The target is a ferredoxin from Cytophagales, possibly a single domain of it.

Target sequence: MGKKDYSQVQDFVFVCTGDDCKPDSKSLQKAFKDSLERSGFKKSVKIIKTKCTGRCKEAPVAIIKGEWLGELRPSDADRLVRKHFLSTDKQ

Starting nanobody, numbered sequentially along the chain: QVQLQESGGGLVQAGGSLRLSCAASGNISYLNYMGWYRQAPGKEREFVAAILKDGDTNYADSVKGRFTISRDNAKNTVYLQMNSLKPEDTAVYYCASGVGRYWGQGTQVTVSS

Here is the predicted structure of the unmutated complex.
Amino acid sequence: MGKKDYSQVQDFVFVCTGDDCKPDSKSLQKAFKDSLERSGFKKSVKIIKTKCTGRCKEAPVAIIKGEWLGELRPSDADRLVRKHFLSTDKQ
Amino acid sequence: QVQLQESGGGLVQAGGSLRLSCAASGNISYLNYMGWYRQAPGKEREFVAAILKDGDTNYADSVKGRFTISRDNAKNTVYLQMNSLKPEDTAVYYCASGVGRYWGQGTQVTVSS
Repeated sequence: MGKKDYSQVQDFVFVCTGDDCKPDSKSLQKAFKDSLERSGFKKSVKIIKTKCTGRCKEAPVAIIKGEWLGELRPSDADRLVRKHFLSTDKQ
Repeated sequence: QVQLQESGGGLVQAGGSLRLSCAASGNISYLNYMGWYRQAPGKEREFVAAILKDGDTNYADSVKGRFTISRDNAKNTVYLQMNSLKPEDTAVYYCASGVGRYWGQGTQVTVSS
């Protein structure tokens, strides 16, 4: 058990890692990590793995700013990071 | 609530320098992360540089070695020193905090060849 320093963290991306989500979850997590890093959020936004969310039929599932996002592919990560963290259309 | 005010933009010839400032006010909890982004006409907003309260910095590859971000925590102000400017640096530069929650109105930087 290591200590995580979250003192600089301002937001999270939650990714489901339940059994029904597992085959695609790792590539999705990497895609989000890479997109967050390119967007300047490496230390300020953290990816948190979750257990079953109860919505595994929509897998892979992520939660960003309270929004539940299903049927995700790694190619969706850049679009979602831009929408939720770089768009000025939502405050 | 956080308010962000950029200043320091303008017209400069290629090879020149500009220094941008971003004064922040309001809830200091959202000032742990502050950063600069830019958007050229017809392009998506892109990351330029970020600085955390502890002084850690991060830069886009396209500006490394030319741009320097810094902050004055006593003034809640973030600076972007831009050296060796190129025409492709032309854009509206935005100050941001709170991981995309707060944005300034932007300051235009135009680099002529």

The structures and binding effects described here, however plausible, are computed predictions rather than measurements.

Introduced together into this binder, aspartate in place of Tyr30 (CDR1), leucine in place of Ala50 and tyrosine in place of Asp54 (both CDR2) are a large setback for predicted binding. The original residues only graze the target, at Gln10, Gly40 and Gln8 respectively, yet the variant cannot be placed reliably. Such light contacts do not explain the loss, and the starting design remains the parent sequence.

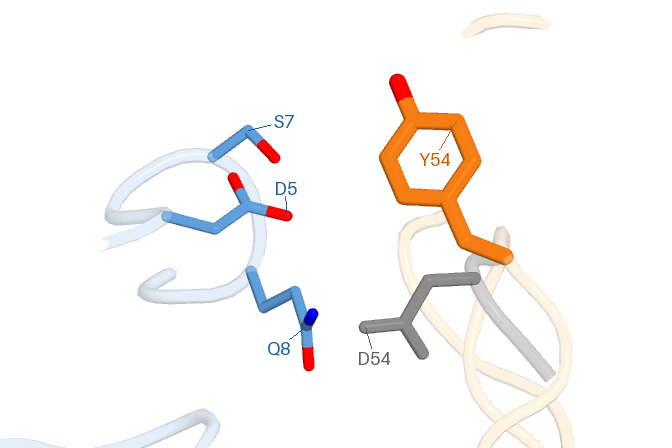
Tyrosine in place of Asp54 near target Asp5, Ser7 and Gln8, with the old side chain gray, the new one orange and target residues blue. These views use one predicted model apiece and draw its polar contacts as dashes; the description keeps to bonds found in a majority of the models.

Here glycine in place of Ser29, glutamine in place of Tyr30 and leucine in place of Asp56 are examined. Predicted binding is greatly diminished, and no dependable complex emerges. In the parent sequence, the backbone of Ser29 in CDR1 hydrogen-bonds to target Gln10, and Asp56 in CDR2 forms a salt bridge with target Lys43. Leucine cannot pair with a charge and glycine may loosen the loop, but any of the edits could be responsible.

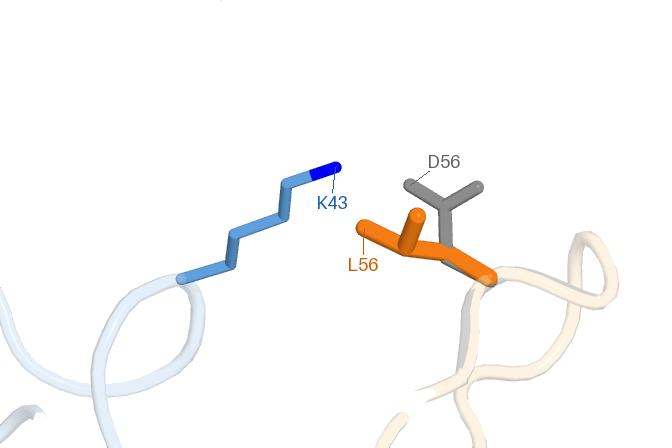
Leucine in place of Asp56, laid onto the parent pose beside target Lys43.

The binder is next changed by glutamate in place of Asp56. What follows for predicted binding is no net effect. The longer side chain keeps the salt bridge with target Lys43 and also packs against it. Either acid apparently serves, and the parent sequence keeps its aspartate.

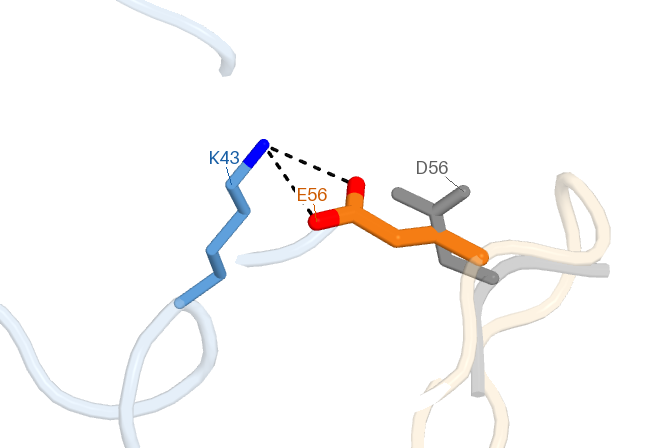
Glutamate in place of Asp56 beside target Lys43.

The design bearing asparagine in place of Tyr33, in CDR1, is predicted to outperform the parent sequence. Tyrosine rests against target Phe41 and Ser44. Asparagine gives up the Phe41 contact but still packs on Ser44, and it hydrogen-bonds to both Ser44 and the backbone of target Gly40. A side chain able to satisfy these polar groups seems to suit the site better than packing alone. This design becomes the parent sequence.

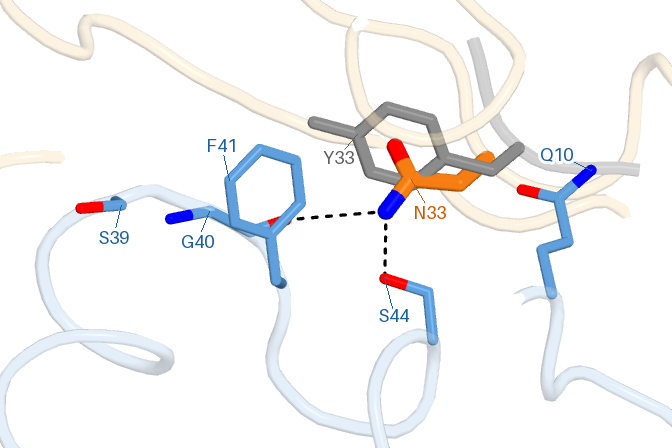
Asparagine in place of Tyr33 among target Gln10, Gly40, Phe41 and Ser44.

Leucine in place of Tyr30, with tyrosine in place of Gly98 in CDR3, is a setback for modelled binding. Both original residues merely brush target Gln10. Leu30 makes no lasting contact, while Tyr98 hydrogen-bonds to the target's Gly40 backbone and packs on its Phe41. Meanwhile, binder Asn33 loses its packing on target Ser44, and binder Val99 its packing on target Val45. The new ring may be displacing its neighbors, and neither edit is kept.

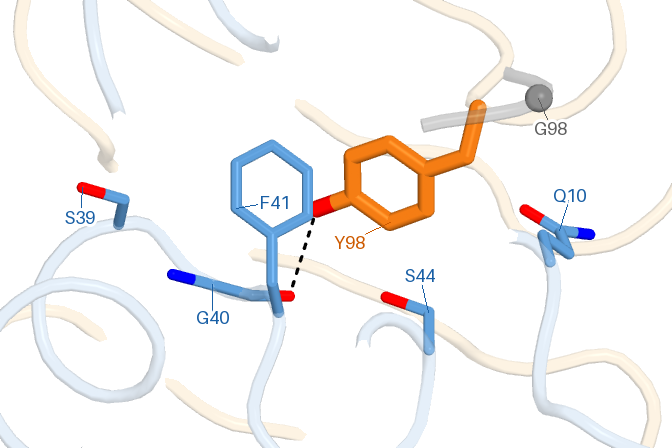
Tyrosine in place of Gly98 near target Gln10, Gly40, Phe41 and Ser44.

Now lysine in place of Asn32 (CDR1), histidine in place of Asn33 and asparagine in place of Asp54 are examined. Predicted binding is essentially unaffected. Lys32 keeps a hydrogen bond to the target's Ser7 backbone and lies along the stretch from Ser7 to Gln10, adding further bonds. His33 keeps the bond to target Gly40 and trades the one to Ser44 for packing on Phe41. Asn54 bonds to target Gln8 through its own backbone, where aspartate uses its side chain. More contact need not mean a better design, and the parent sequence stands.

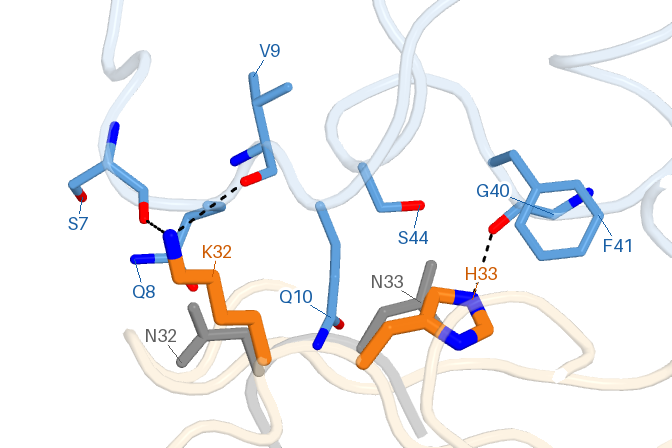
Histidine in place of Asn33 and lysine in place of Asn32, with target Ser7 to Gln10, Gly40, Phe41 and Ser44.

The binder is changed by glutamine in place of Lys53 and arginine in place of Asn58, both in CDR2, and tyrosine in place of Val99 in CDR3. A severe predicted impairment follows, with no trustworthy binding arrangement. In the parent sequence, Lys53 skims target Gln8, Asn58 hydrogen-bonds to the target's Glu37 backbone, and Val99 nestles among target Gln10, Phe41, Ser44, Val45 and Phe85. Tyrosine may be too large for that pocket, though the other edits could also contribute. All are discarded.

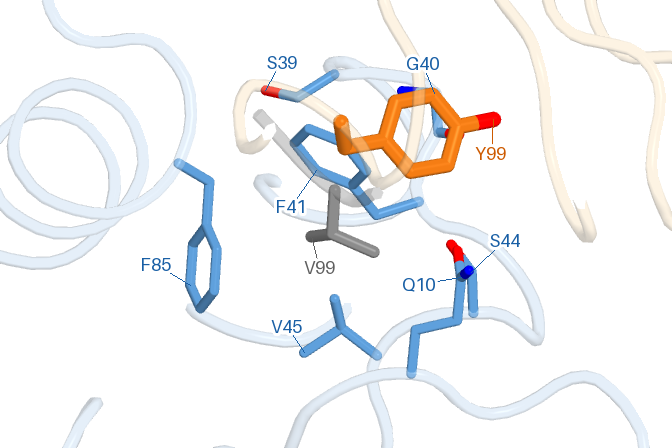
Tyrosine in place of Val99, laid onto the parent pose among target Gln10, Phe41, Ser44, Val45 and Phe85.

The design bearing serine in place of Tyr30, tryptophan in place of Asp54 and valine in place of Gly98 falls far below the parent sequence in predicted binding. It finds no convincing position on the target. Tryptophan removes the carboxylate that bonds to target Gln8, and valine adds a branched side chain where glycine leaves room beside target Gln10. Either could be costly, as could losing the Tyr30 ring.

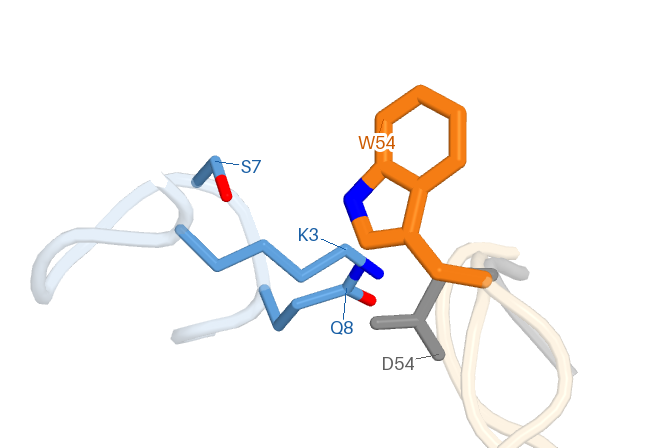
Tryptophan in place of Asp54, laid onto the parent pose near target Lys3, Ser7 and Gln8.

Introduced alone, asparagine in place of Asp54 is a large setback for predicted binding, leaving the complex too uncertain to interpret. Aspartate hydrogen-bonds to target Gln8, and asparagine has nearly the same shape without the charge. Charge might matter in this setting, but the same edit is tolerated alongside Lys32 and His33, so it cannot be a general requirement. The parent sequence retains Asp54.

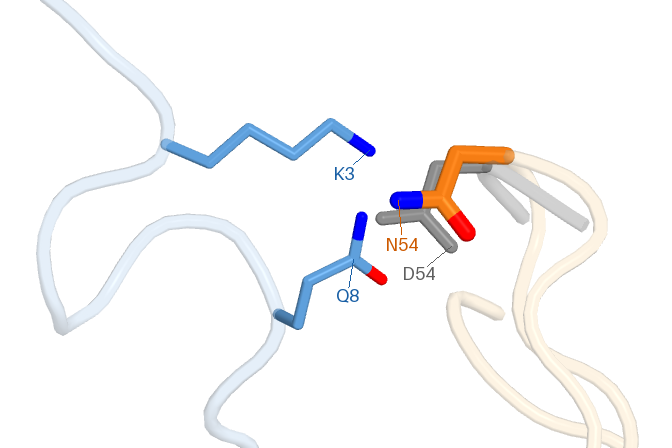
Asparagine in place of Asp54, laid onto the parent pose near target Lys3 and Gln8.

Here serine in place of Asp54 and leucine in place of Val99 are examined. Modelled binding is sharply diminished, again without a reliable placement. Serine may be too short to reproduce the bond to target Gln8, and leucine may crowd the pocket at target Phe41 and Phe85. Since changing position 54 alone can be this damaging, the result says little about leucine.

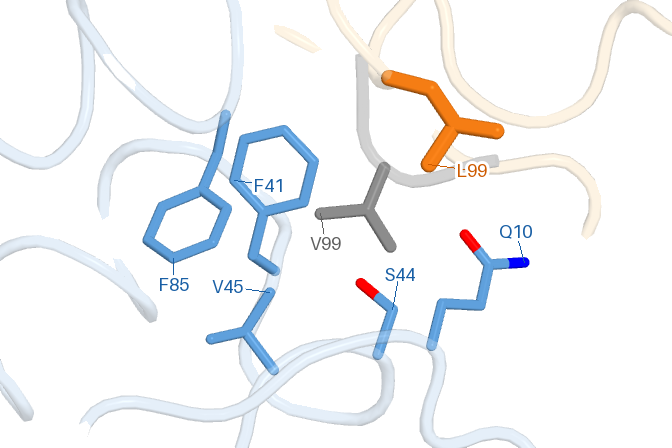
Leucine in place of Val99 among target Gln10, Phe41, Ser44, Val45 and Phe85.

The binder is changed by arginine in place of Asn33, with no net effect on predicted binding. Arginine gives up the contacts with target Ser44, packs on target Phe41 and preserves the hydrogen bond to the target's Gly40 backbone. That such different side chains do equally well suggests that donating this bond matters more than size. Asn33 stays in the parent sequence.

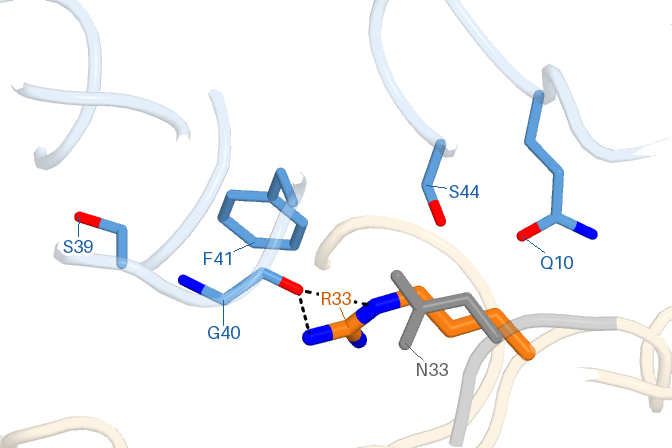
Arginine in place of Asn33 among target Gln10, Gly40, Phe41 and Ser44.

The design bearing lysine in place of Asn32, histidine in place of Asn33 and alanine in place of Val99 is predicted to outperform the parent sequence. Lys32 adds packing on target Gln8 and Gln10 and a backbone bond to Gln10, while His33 bonds to target Gly40 and lies against Phe41 and Ser44. Ala99 retains only Gln10 and Phe85 from valine's pocket, but its backbone now bonds to target Lys65. The backbones of binder Lys53 and Asp54 also engage target Gln8.

The smaller residue at 99 may let the loops settle around His33. However, the earlier design with Lys32 and His33 also differs at position 54, so alanine cannot take sole credit. All three edits enter the parent sequence.

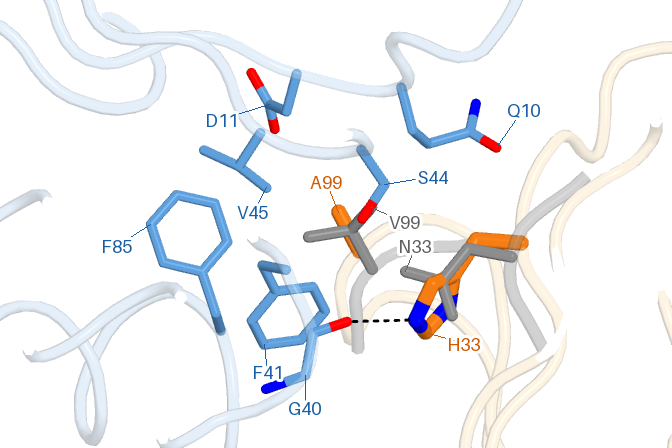
Alanine in place of Val99 and histidine in place of Asn33, with target Gln10, Gly40, Phe41, Ser44 and Phe85.

Phenylalanine in place of Tyr30, with lysine in place of Asn58, is a large setback for predicted binding, and no credible complex forms. Tyr30 now bonds to target Gln10 through its backbone, which phenylalanine could also do. Asn58 lightly touches target Glu37 and Gly40, and a lysine there might be repelled by the target's nearby Lys42 and Lys43. The lost tyrosine hydroxyl cannot be ruled out, and neither edit is kept.

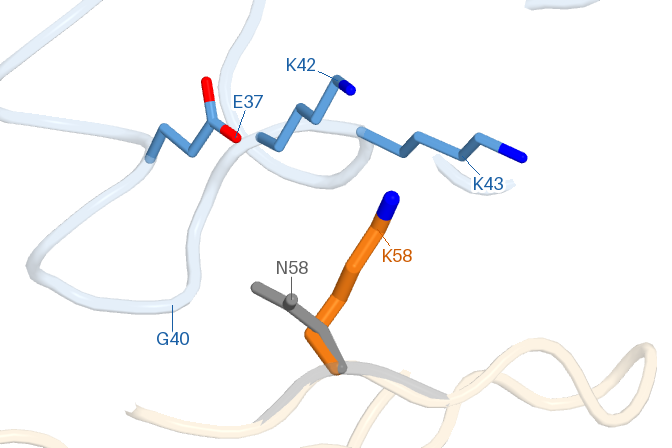
Lysine in place of Asn58, laid onto the parent pose near target Glu37, Gly40, Lys42 and Lys43.

Next, serine in place of Lys32, arginine in place of His33 and serine in place of Arg101 (CDR3) are examined. Predicted binding is about the same. Ser32 makes only a hydrogen bond to target Gln10, while Arg33 bonds to target Gly40 and Ser44 and packs on Gln10 and Phe41. Ser101 loses arginine's salt bridge with target Asp11 but also escapes the like charge of target Lys65. Gains and losses may cancel, and the parent sequence is unchanged.

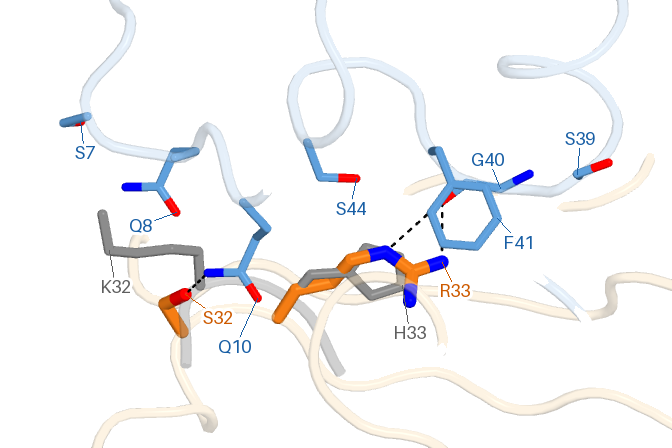
Arginine in place of His33 and serine in place of Lys32, with target Ser7, Gln8, Gln10, Gly40, Phe41 and Ser44.

The binder is changed by histidine in place of Lys32, histidine in place of Ala99 and glutamate in place of Arg101. What follows for predicted binding is impairment. His99 fills the pocket and hydrogen-bonds to target Asp11 and Ser44. However, His32 retains only packing on target Gln10, binder Tyr30 loses its bond to that residue, and Glu101 makes no stable contact, forfeiting the Asp11 salt bridge. A fuller pocket apparently does not compensate, and the edits are dropped.

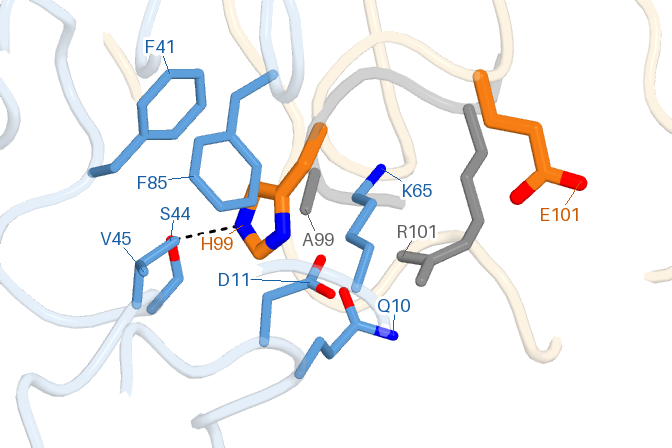
Histidine in place of Ala99 and glutamate in place of Arg101, with target Gln10, Asp11, Phe41, Ser44, Lys65 and Phe85.

The design bearing asparagine in place of Asp54 and aspartate in place of Asn58 is predicted to outperform the parent sequence. Asn54 makes the same backbone bond and packing with target Gln8 as aspartate. Asp58 still only grazes target Glu37 and Gly40, and now Lys42 too. These small differences hardly explain the gain, although a negative charge may sit more usefully near the target's lysines. Both edits are carried forward, including one that is harmful alone in an earlier parent sequence.

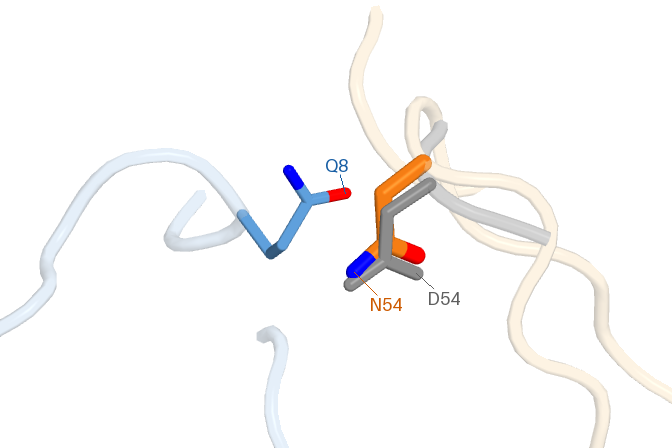
Asparagine in place of Asp54 beside target Gln8.

Introduced into this binder, asparagine in place of Lys32 and tryptophan in place of His33 are a setback for predicted binding. Both preserve the existing contacts, with Asn32 adding a bond to the target's Val9 backbone and Trp33 a backbone bond to target Gln10. Farther away, framework Phe47 loses its packing on target Arg38. The bulky indole may shift the binder, but the local contacts do not account for the decline.

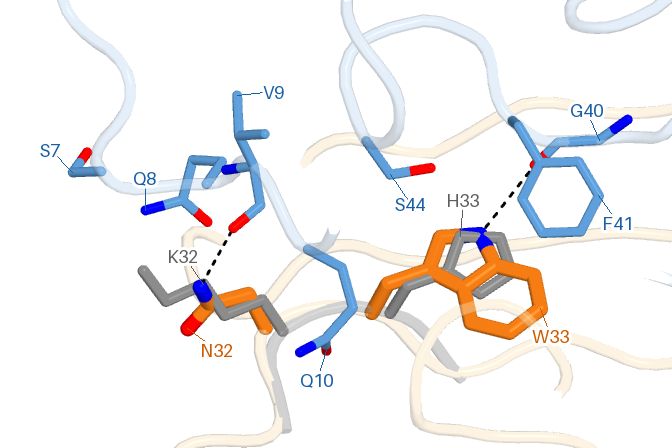
Asparagine in place of Lys32 and tryptophan in place of His33, with target Ser7 to Gln10, Gly40, Phe41 and Ser44.

The best design is therefore the last parent sequence, which differs from the start by Lys32, His33, Asn54, Asp58 and Ala99. Its predicted binding is far better than the starting design's, though its modelled interface is only moderately certain.

Final sequence: QVQLQESGGGLVQAGGSLRLSCAASGNISYLKHMGWYRQAPGKEREFVAAILKNGDTDYADSVKGRFTISRDNAKNTVYLQMNSLKPEDTAVYYCASGAGRYWGQGTQVTVSS

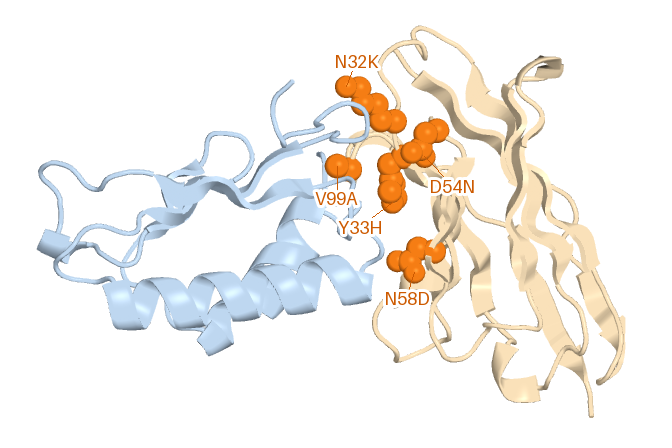
The final complex, with the target pale blue, the binder pale orange and the side chains that differ from the start as orange spheres.

The predictions favor a binder that meets this target's loops with hydrogen bonds. Binder position 33 does best with a donor to the target's Gly40 backbone, such as asparagine, histidine or arginine, though the tryptophan design shows that this bond is no guarantee. Binder Tyr30, Lys32, Lys53 and Asn54 hold target Gln10 and Gln8 largely through backbone bonds, and the preferred side chain at 54 depends on the rest of the sequence. Alanine or valine suits position 99, facing target Gln10 and Phe85. Either acid at 56 pairs with target Lys43, and aspartate at 58 accompanies a gain. Arg101 pairs with target Asp11 but appears replaceable.

The framework also carries the interface, although no edit tests it. Binder Tyr37 and Phe47 meet target Arg38 to Gly40, binder Glu44 and Arg45 engage target Arg82, and binder Trp103 covers target Leu86 and Thr88.

The predictions disfavor designs that replace Tyr30, enlarge Gly98, put a positive charge at 58, or place aromatic residues at 54 or anything larger than valine at 99. Each of these warnings comes from combined edits, so it marks a risk without proving a cause.